The target is a MaoC family dehydratase from an unclassified Sphingobium.

Target sequence: MAGNDIVYFEDIAIGDRFDFGPLTLSREESIAFAAEFDPQPFHLTDEAAAQTHFGAIAASGWHTTALFMKMFVAAMQKEPGRQAASLGAIGVDELRWLRPVRPGDTLRGTNEVIEKTASKTRPEMGIVRNKVTIYNQDHKPVLTMIPIAMWRTRPV

Starting minibinder sequence: GLVTLEDMRRYRDRLLDFAEKSGSPELALGAFFFFFYLYYQAKENNMTREEGEKAFEEYLELMKAYVEEEEAEEEDS

A model of the two together, with the target as the first chain:
């Protein structure tokens, strides 16, 4: 790999995949996040949730989305060559919350490169679209999305 | 001082405003991604307001680069 260990935009291939997680969501964390950022009653108490189609307390979908970033960063720390050239995700396409996430669930997932586009206007970077799927402990998908990531190109 | 939740919300709102004016709805979710990234980083790393502002400016520049590329693609197609 050129630059010894750094994975630049040019080194990324369609179909490249890595796994992230696990992360277990505590009840305390789930309620605290929802209280601050998404205070729907069905995210906060068992009684309120029982009155809804959720049937039991559920985590905010926004919390699940934010936890992706926490898991992704942890995974990238184990891959310093990729971490060095990643500039982060600037947007997301096709976010879907497929199943409720419950306090106590253990989340894990996959990230797969599905598209890469060299920038015509900024040759120092390229755009990579990734398909992310998050699963619960029963291997059921709970979230899909397509983060749009920026990656550094190889220096000349 | 340390970056505050109010600072993070202000950064998010500025990114959301940029996303809306850019006509690129996918960037609106990017503003929330940046917000939660900063939320977790500040919580774990005692991030200063100066560090938060720098991270915000860098992220906004990436969004601008994305929009420039999208606009160039539209003109070429």
């Amino acid at each position: 790999m050129a630059g010894n260990d750094i994975v630049y935009f040019e080194d990324i291939a369609i179909g490249d995949r890595f796994d992230f997680g696990p992360l277990t969501l505590s009840r305390e964390e789930s309620i605290a996040f929802a209280a601050e950022f998404d205070p729907q009653p069905f995210h906060l108490t068992d009684e309120a949730a029982a009155q809804t189609h959720f049937g039991a307390i559920a985590a905010s979908g926004w919390h699940t989305t934010a936890l992706f970033m926490k898991m992704f960063v942890a995974a990238m720390q184990k891959e310093p060559g990729r971490q060095a050239a990643s500039l982060g995700a600037i947007g997301v396409d096709e976010l879907r919350w497929l199943r409720p996430v419950r306090p106590g669930d253990t989340l894990r997932g996959t990230n797969e490169v599905i598209e890469k586009t060299a920038s015509k206007t900024r040759p120092e970077m390229g755009i990579v679209r990734n398909k992310v799927t998050i699963y619960n402990q029963d291997h059921k998908p709970v979230l899909t999305m397509i983060p749009i990531a920026m990656w550094r190109t190889r220096p000349v | 001082g340390l970056v505050t939740l109010e600072d993070m919300r202000r950064y998010r709102d500025r990114l959301l405003d940029f996303a809306e004016k850019s006509g690129s709805p996918e960037l609106a979710l990017g503003a929330f991604f940046f917000f939660f990234y900063l939320y977790y980083q500040a919580k774990e790393n005692n991030m200063t307001r100066e560090e938060g502002e720098k991270a915000f400016e860098e992220y906004l520049e990436l969004m601008k680069a994305y929009v420039e590329e999208e606009e160039a693609e539209e003109e070429d197609s």

Every structure and binding outcome here comes from computation rather than experiment.

## Variant 1

Changing the binder's Phe35 to Lys, Glu68 to Gly and Glu69 to Gln is likely a major setback. Originally, Phe35 rests against target Phe37, Glu68 pairs with target Arg122, and Glu69 hydrogen-bonds to the target's Ser119–Thr121 loop. The variant cannot be placed reliably, so its contacts are unknown, and the starting design stays.

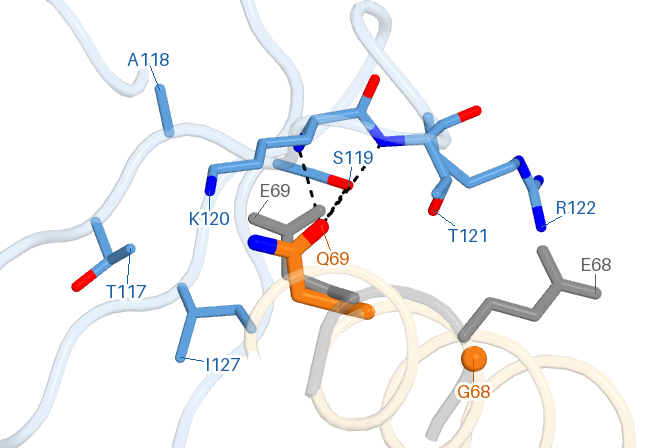
Glu69 to Gln and Glu68 to Gly, with old side chains gray, new ones orange, and target residues, including Ser119, Thr121 and Arg122, blue. Only one of the repeated predictions is pictured each time, with dashes for its possible hydrogen bonds; the text counts only contacts that most of the models share.

## Variant 2

For Phe33 to Met, the computed verdict is strongly beneficial. The ring reaches target Thr65, Phe68, Met69, Ala89, Val92 and Met145, whereas methionine settles against just Phe68 and Met69. A flexible chain may fit this largely hydrophobic pocket with less strain. This becomes the best design so far.

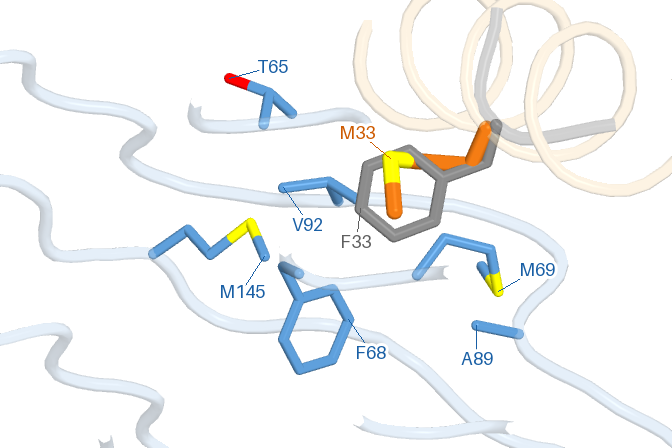
Phe33 to Met among target Thr65, Phe68, Met69 and Val92.

## Variant 3

The predicted affinity with Tyr59 to Val and Tyr66 to Phe roughly equals that of the best design so far. Val59 gives up hydrogen bonds to the backbone of target Ala89 and Ile90. Phe66 loses the bond to target Arg129 but still covers target Ile90, Ile127 and Ile148. Both hydroxyls seem dispensable, though neither substitution is kept.

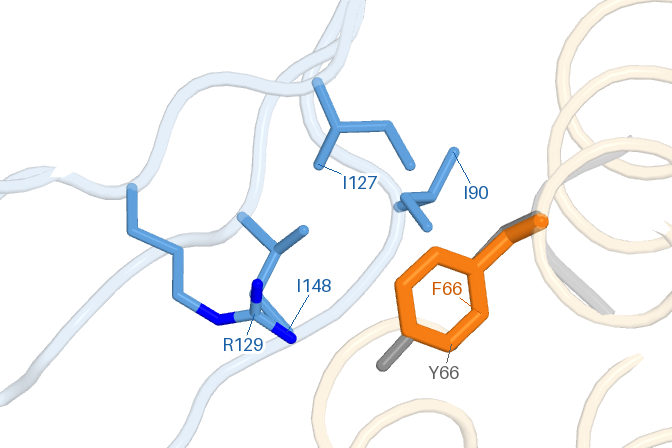
Tyr66 to Phe beside target Ile90, Ile127, Arg129 and Ile148.

## Variant 4

Against the target, Phe36 to Met makes for a much worse predicted binder. Either side chain meets target Phe33 and Ala66. Elsewhere, binder Leu5 leaves target Phe37 and binder Phe32 reaches target Thr65. These small changes hardly explain the drop; perhaps the site needs a broad, rigid ring.

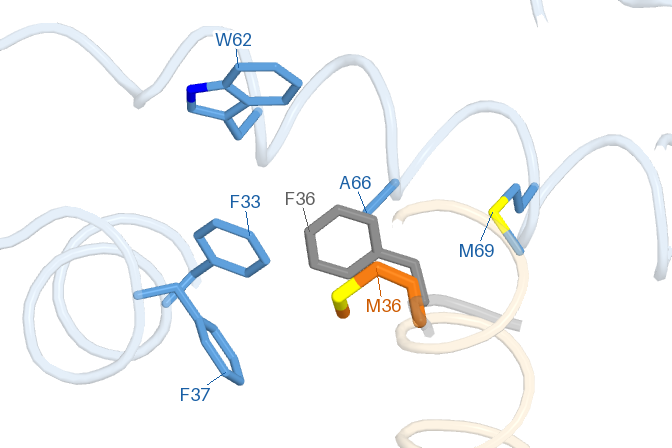
Phe36 to Met near target Phe33, Phe37 and Ala66.

## Variant 5

Combining Leu5 to Ile, Leu62 to Gln and Ala72 to Glu is likely a setback. Ile5 loses target Phe37. Gln62 hydrogen-bonds to the backbone of target Leu87 but leaves target Met125, while Glu72 leans on target Thr121. The lost hydrophobic packing may outweigh these gains.

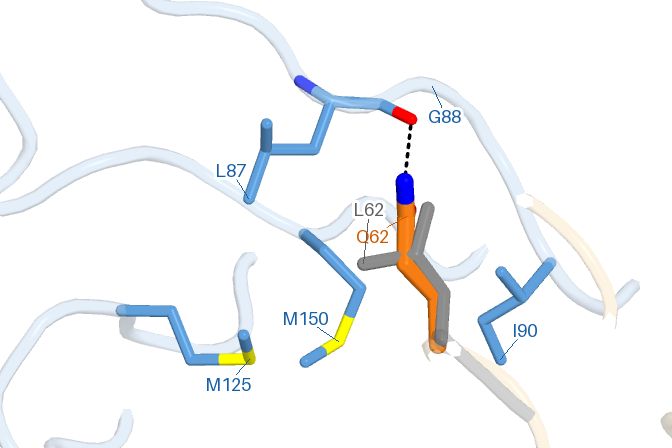
Leu62 to Gln among target Leu87, Ile90, Met125 and Met150.

## Variant 6

Ala65 to Pro is computed to be highly detrimental. Alanine sits against target Arg122, which proline only grazes. The binder shifts, separating its Glu26 from target Ile148 and its Tyr59 from target Ala89. Proline lacks the backbone hydrogen that a helix needs and probably distorts the third helix.

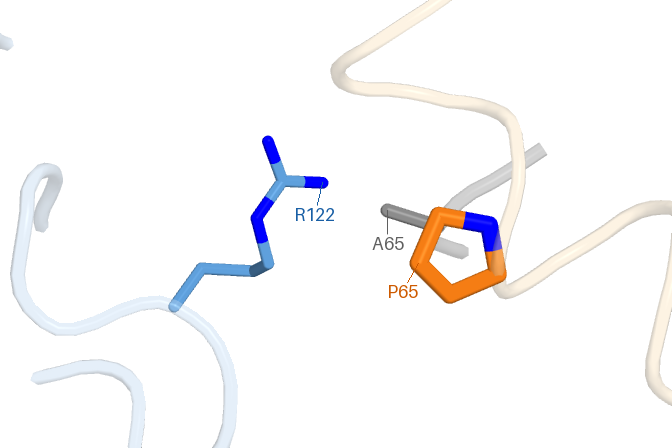
Ala65 to Pro near target Arg122, with the old binder overlaid on the new pose.

## Variant 7

The affinity expected from Arg9 to Tyr and Gly30 to Val falls far below that of the best design so far. No dependable bound structure emerges. Tyrosine cannot reproduce Arg9's salt bridge with target Glu36, and valine may crowd the target's Ile90–Val92 strand, which Gly30 just skims.

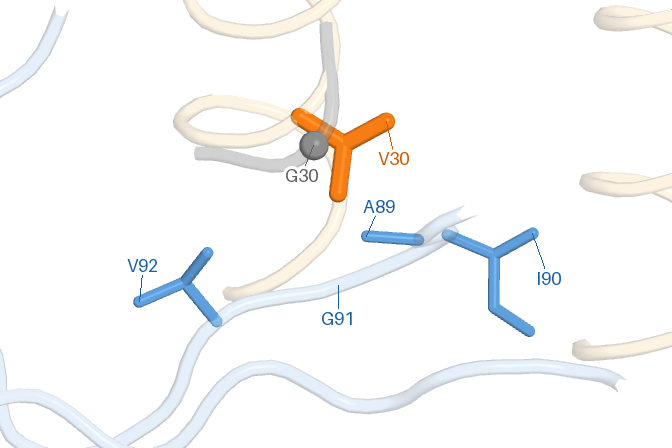
Gly30 to Val beside target Ile90, Gly91 and Val92.

## Variant 8

Tyr37 to Arg makes for a worse binder in the prediction. Tyrosine, on the second helix, spans target Met69 and Val73; arginine retains only Met69. A charged tip presumably suits this nonpolar patch less well than a ring.

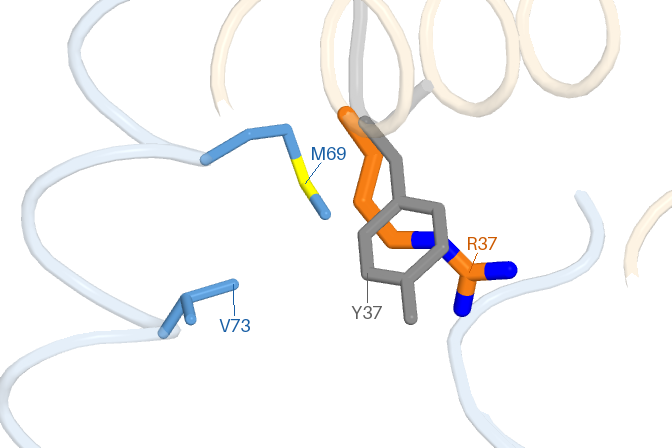
Tyr37 to Arg beside target Met69 and Val73.

## Variant 9

Together, Leu62 to Asn, Ala65 to Asp and Glu69 to Arg are likely a step backward. Asn62 bonds to the backbone of target Leu87 but sheds most of leucine's packing, and Asp65 loses target Arg122. Arg69 trades the hydrogen bonds at target Ser119–Thr121 for others to the backbone of target Thr117 and Ala118. Any of these could contribute.

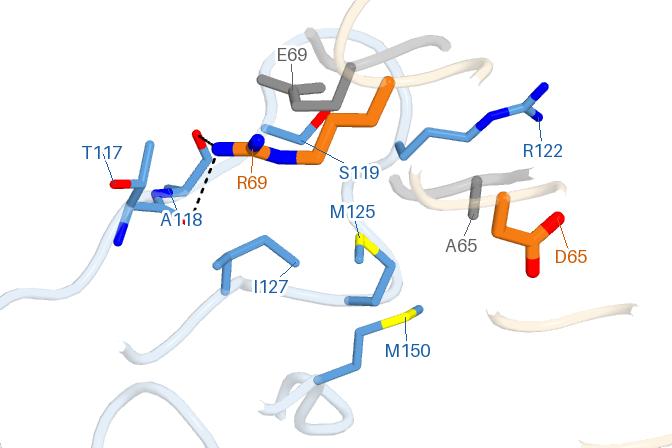
Glu69 to Arg and Ala65 to Asp near target Thr117, Ala118, Arg122 and Met150.

## Variant 10

For Tyr39 to Gly, Leu62 to Val and Glu68 to Tyr, the modelled verdict is severely detrimental. The binder's placement becomes uncertain, so only chemistry offers clues. Glycine removes the ring lying against target Phe37, valine has less reach toward target Met125, and tyrosine cannot form the salt bridge with target Arg122.

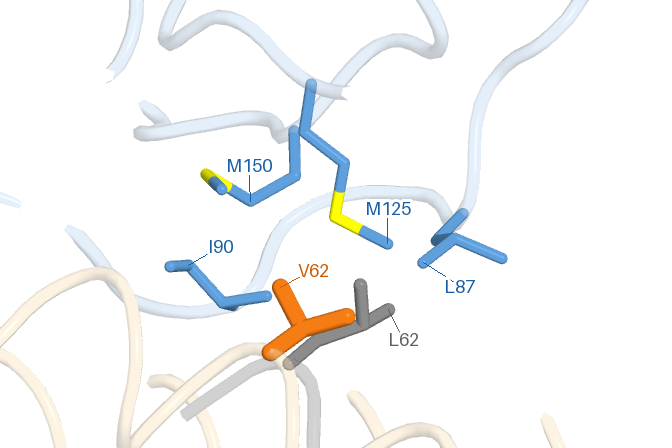
Leu62 to Val near target Leu87, Ile90, Met125 and Met150.

## Variant 11

The predicted affinity conferred by Tyr59 to Gln and Met63 to Val exceeds that of the best design so far. Gln59 keeps the hydrogen bond to the backbone of target Ala89 while dropping tyrosine's other contacts, and Val63 still touches target Ile90. Smaller side chains may seat the third helix more comfortably on this strand. Both are carried forward with Met33.

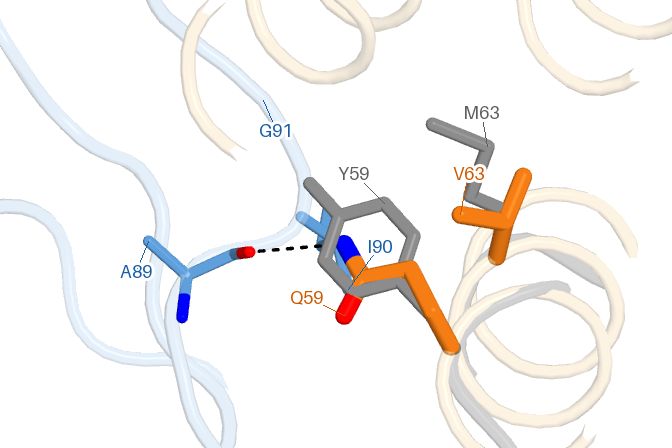
Tyr59 to Gln and Met63 to Val along target Ala89, Ile90 and Gly91.

## Variant 12

Glu26 to Ser, Glu44 to Asp and Asn46 to Gly make for a better predicted binder. Ser26 preserves the backbone hydrogen bond with target Val92 and replaces a likely repulsion from target Asp93 with a hydrogen bond. Asp44 forms a salt bridge with target Lys70, which glutamate only brushes, and binder Tyr40 gains target His63 and Leu67. Loop position 46 has no lasting contact either way. Improved electrostatics is a plausible cause, though no substitution is tested alone. All three are kept.

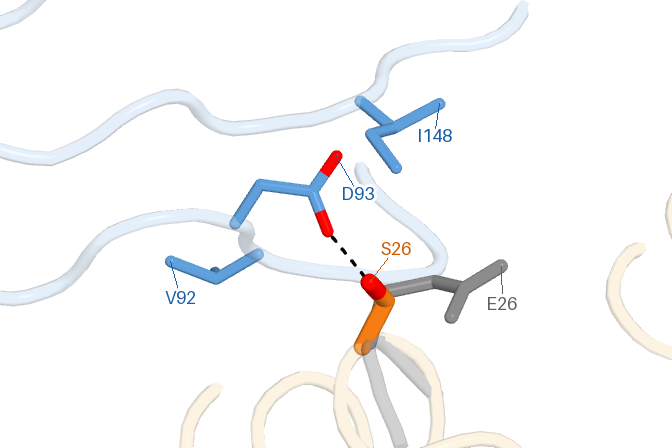
Glu26 to Ser beside target Val92, Asp93 and Ile148.

## Variant 13

Pairing Tyr40 to Arg with Leu62 to Val is likely a large setback. Arg40 loses the hydrogen bond to target His63 and brings positive charge near target Lys70, whose salt bridge with binder Asp44 disappears. Val62 exchanges target Met125 for Ile90. Repulsion and altered packing may both matter.

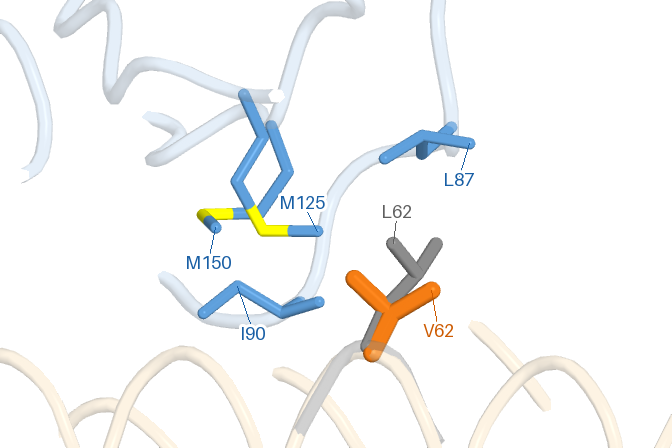
Leu62 to Val among target Leu87, Ile90, Met125 and Met150.

## Variant 14

Glu69 to Asp is computed to be essentially inconsequential and is not adopted. Aspartate maintains the hydrogen bonds to target Ser119 and Thr121 and to the backbone of target Lys120 and Thr121. This loop apparently accepts a carboxylate at either length.

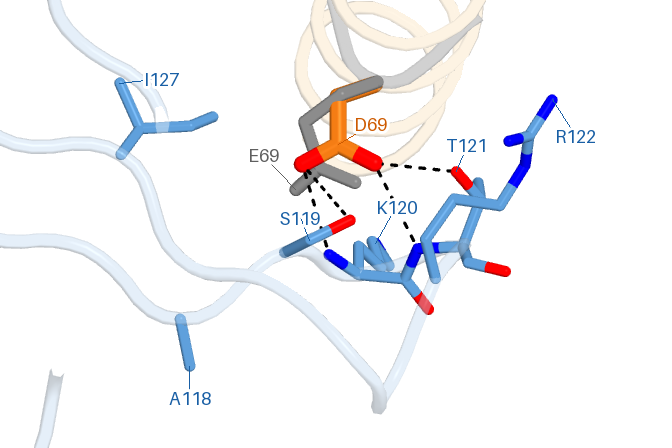
Glu69 to Asp beside target Ser119, Lys120 and Thr121.

## Variant 15

The modelled affinity with Gly30 to Ser trails that of the best design so far by a wide margin. Serine adds a hydrogen bond to the backbone of target Ile90, but binder Leu27 loses that residue and binder Leu62 loses target Met125. Even a small side chain seems to disturb the close fit here.

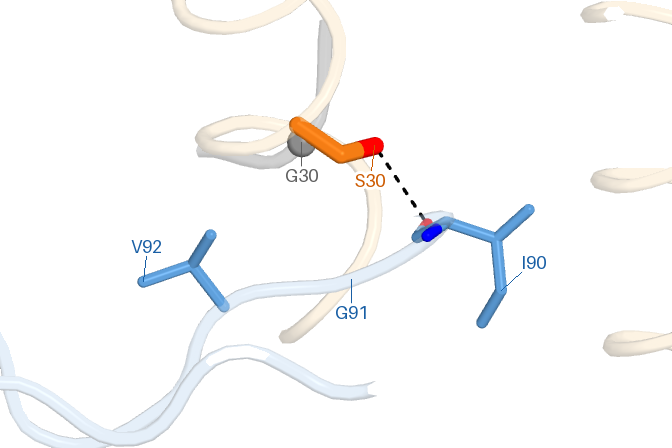
Gly30 to Ser against target Ile90, Gly91 and Val92.

## Variant 16

Leu27 to Trp with Glu68 to Asp is expected to make a much poorer binder. Despite its size, Trp27 has only glancing contact with target Ile90, where leucine fits closely, and Asp68 loses the salt bridge with target Arg122. One may be too bulky and the other too short, but their effects cannot be separated.

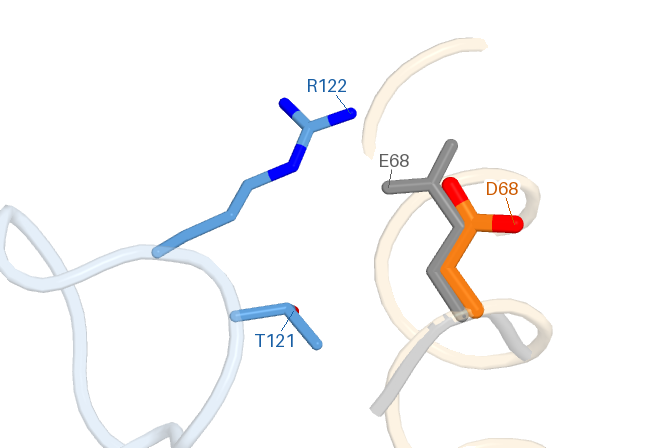
Glu68 to Asp near target Thr121 and Arg122.

## Variant 17

Combining Leu5 to Glu, Phe36 to Val and Glu68 to Asp is likely a serious setback. Glu5 puts negative charge beside target Glu36, which loses its salt bridge with binder Arg9. Val36 largely withdraws from target Phe33, Phe37 and Ala66. Asp68 holds target Arg122 this time, so suspicion falls mainly on the other two substitutions.

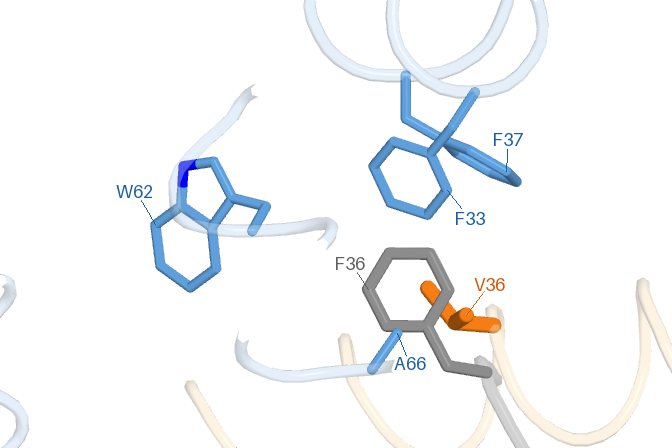
Phe36 to Val near target Phe33, Phe37, Trp62 and Ala66.

## Variant 18

For Gln41 to Met, Asn45 to Tyr and Glu69 to Asp, the computed verdict is little change. Met41 and Tyr45 merely graze target Val73, probably too lightly to matter, while Asp69 again preserves the hydrogen bonds to the target's loop. None is kept.

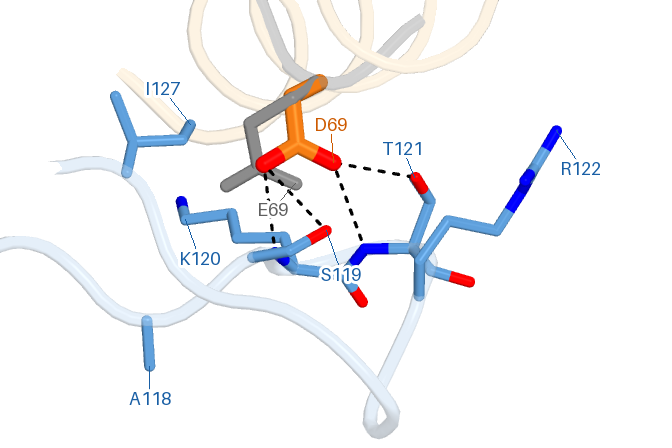
Glu69 to Asp alongside target Ser119, Lys120 and Thr121.

## The final design

The best design overall is variant 12, which is predicted to bind far better than the start, with a confidently modelled interface. It carries Glu26 to Ser, Phe33 to Met, Glu44 to Asp, Asn46 to Gly, Tyr59 to Gln and Met63 to Val.

Final sequence: GLVTLEDMRRYRDRLLDFAEKSGSPSLALGAFMFFFYLYYQAKDNGMTREEGEKAFEEQLELVKAYVEEEEAEEEDS

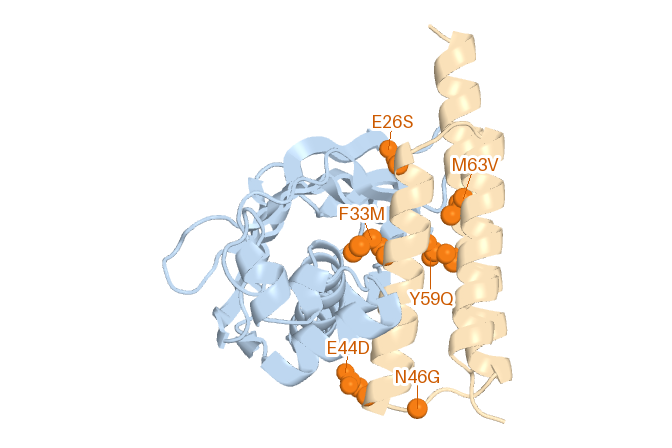
The final complex, with the target pale blue, the binder pale orange and side chains that differ from the start as orange spheres.

The predictions favor a hydrophobic core on the binder's second helix, with shape mattering more than size. Single substitutions support flexible Met33 against target Phe68 and Met69, aromatic rings at binder positions 36 and 37, and Gly30 beside the target's Ile90–Val92 strand. Combined substitutions suggest, less firmly, keeping binder Leu5 and Tyr39 on target Phe37, binder Leu27, Val63 and an aromatic position 66 on target Ile90, and binder Leu62 by target Met125.

Around that core, the favored designs match polar partners: binder Ser26 with target Asp93, binder Tyr40 with target His63, and binder Gln59 with the backbone of target Ala89. Binder Arg9, Asp44 and Glu68 pair with target Glu36, Lys70 and Arg122, respectively, and either acidic residue at binder position 69 serves the target's Ser119–Thr121 loop.

The predictions argue against proline within the third helix, like charges near target Glu36, Lys70 or Asp93, and new hydrogen bonds that come at the cost of hydrophobic packing.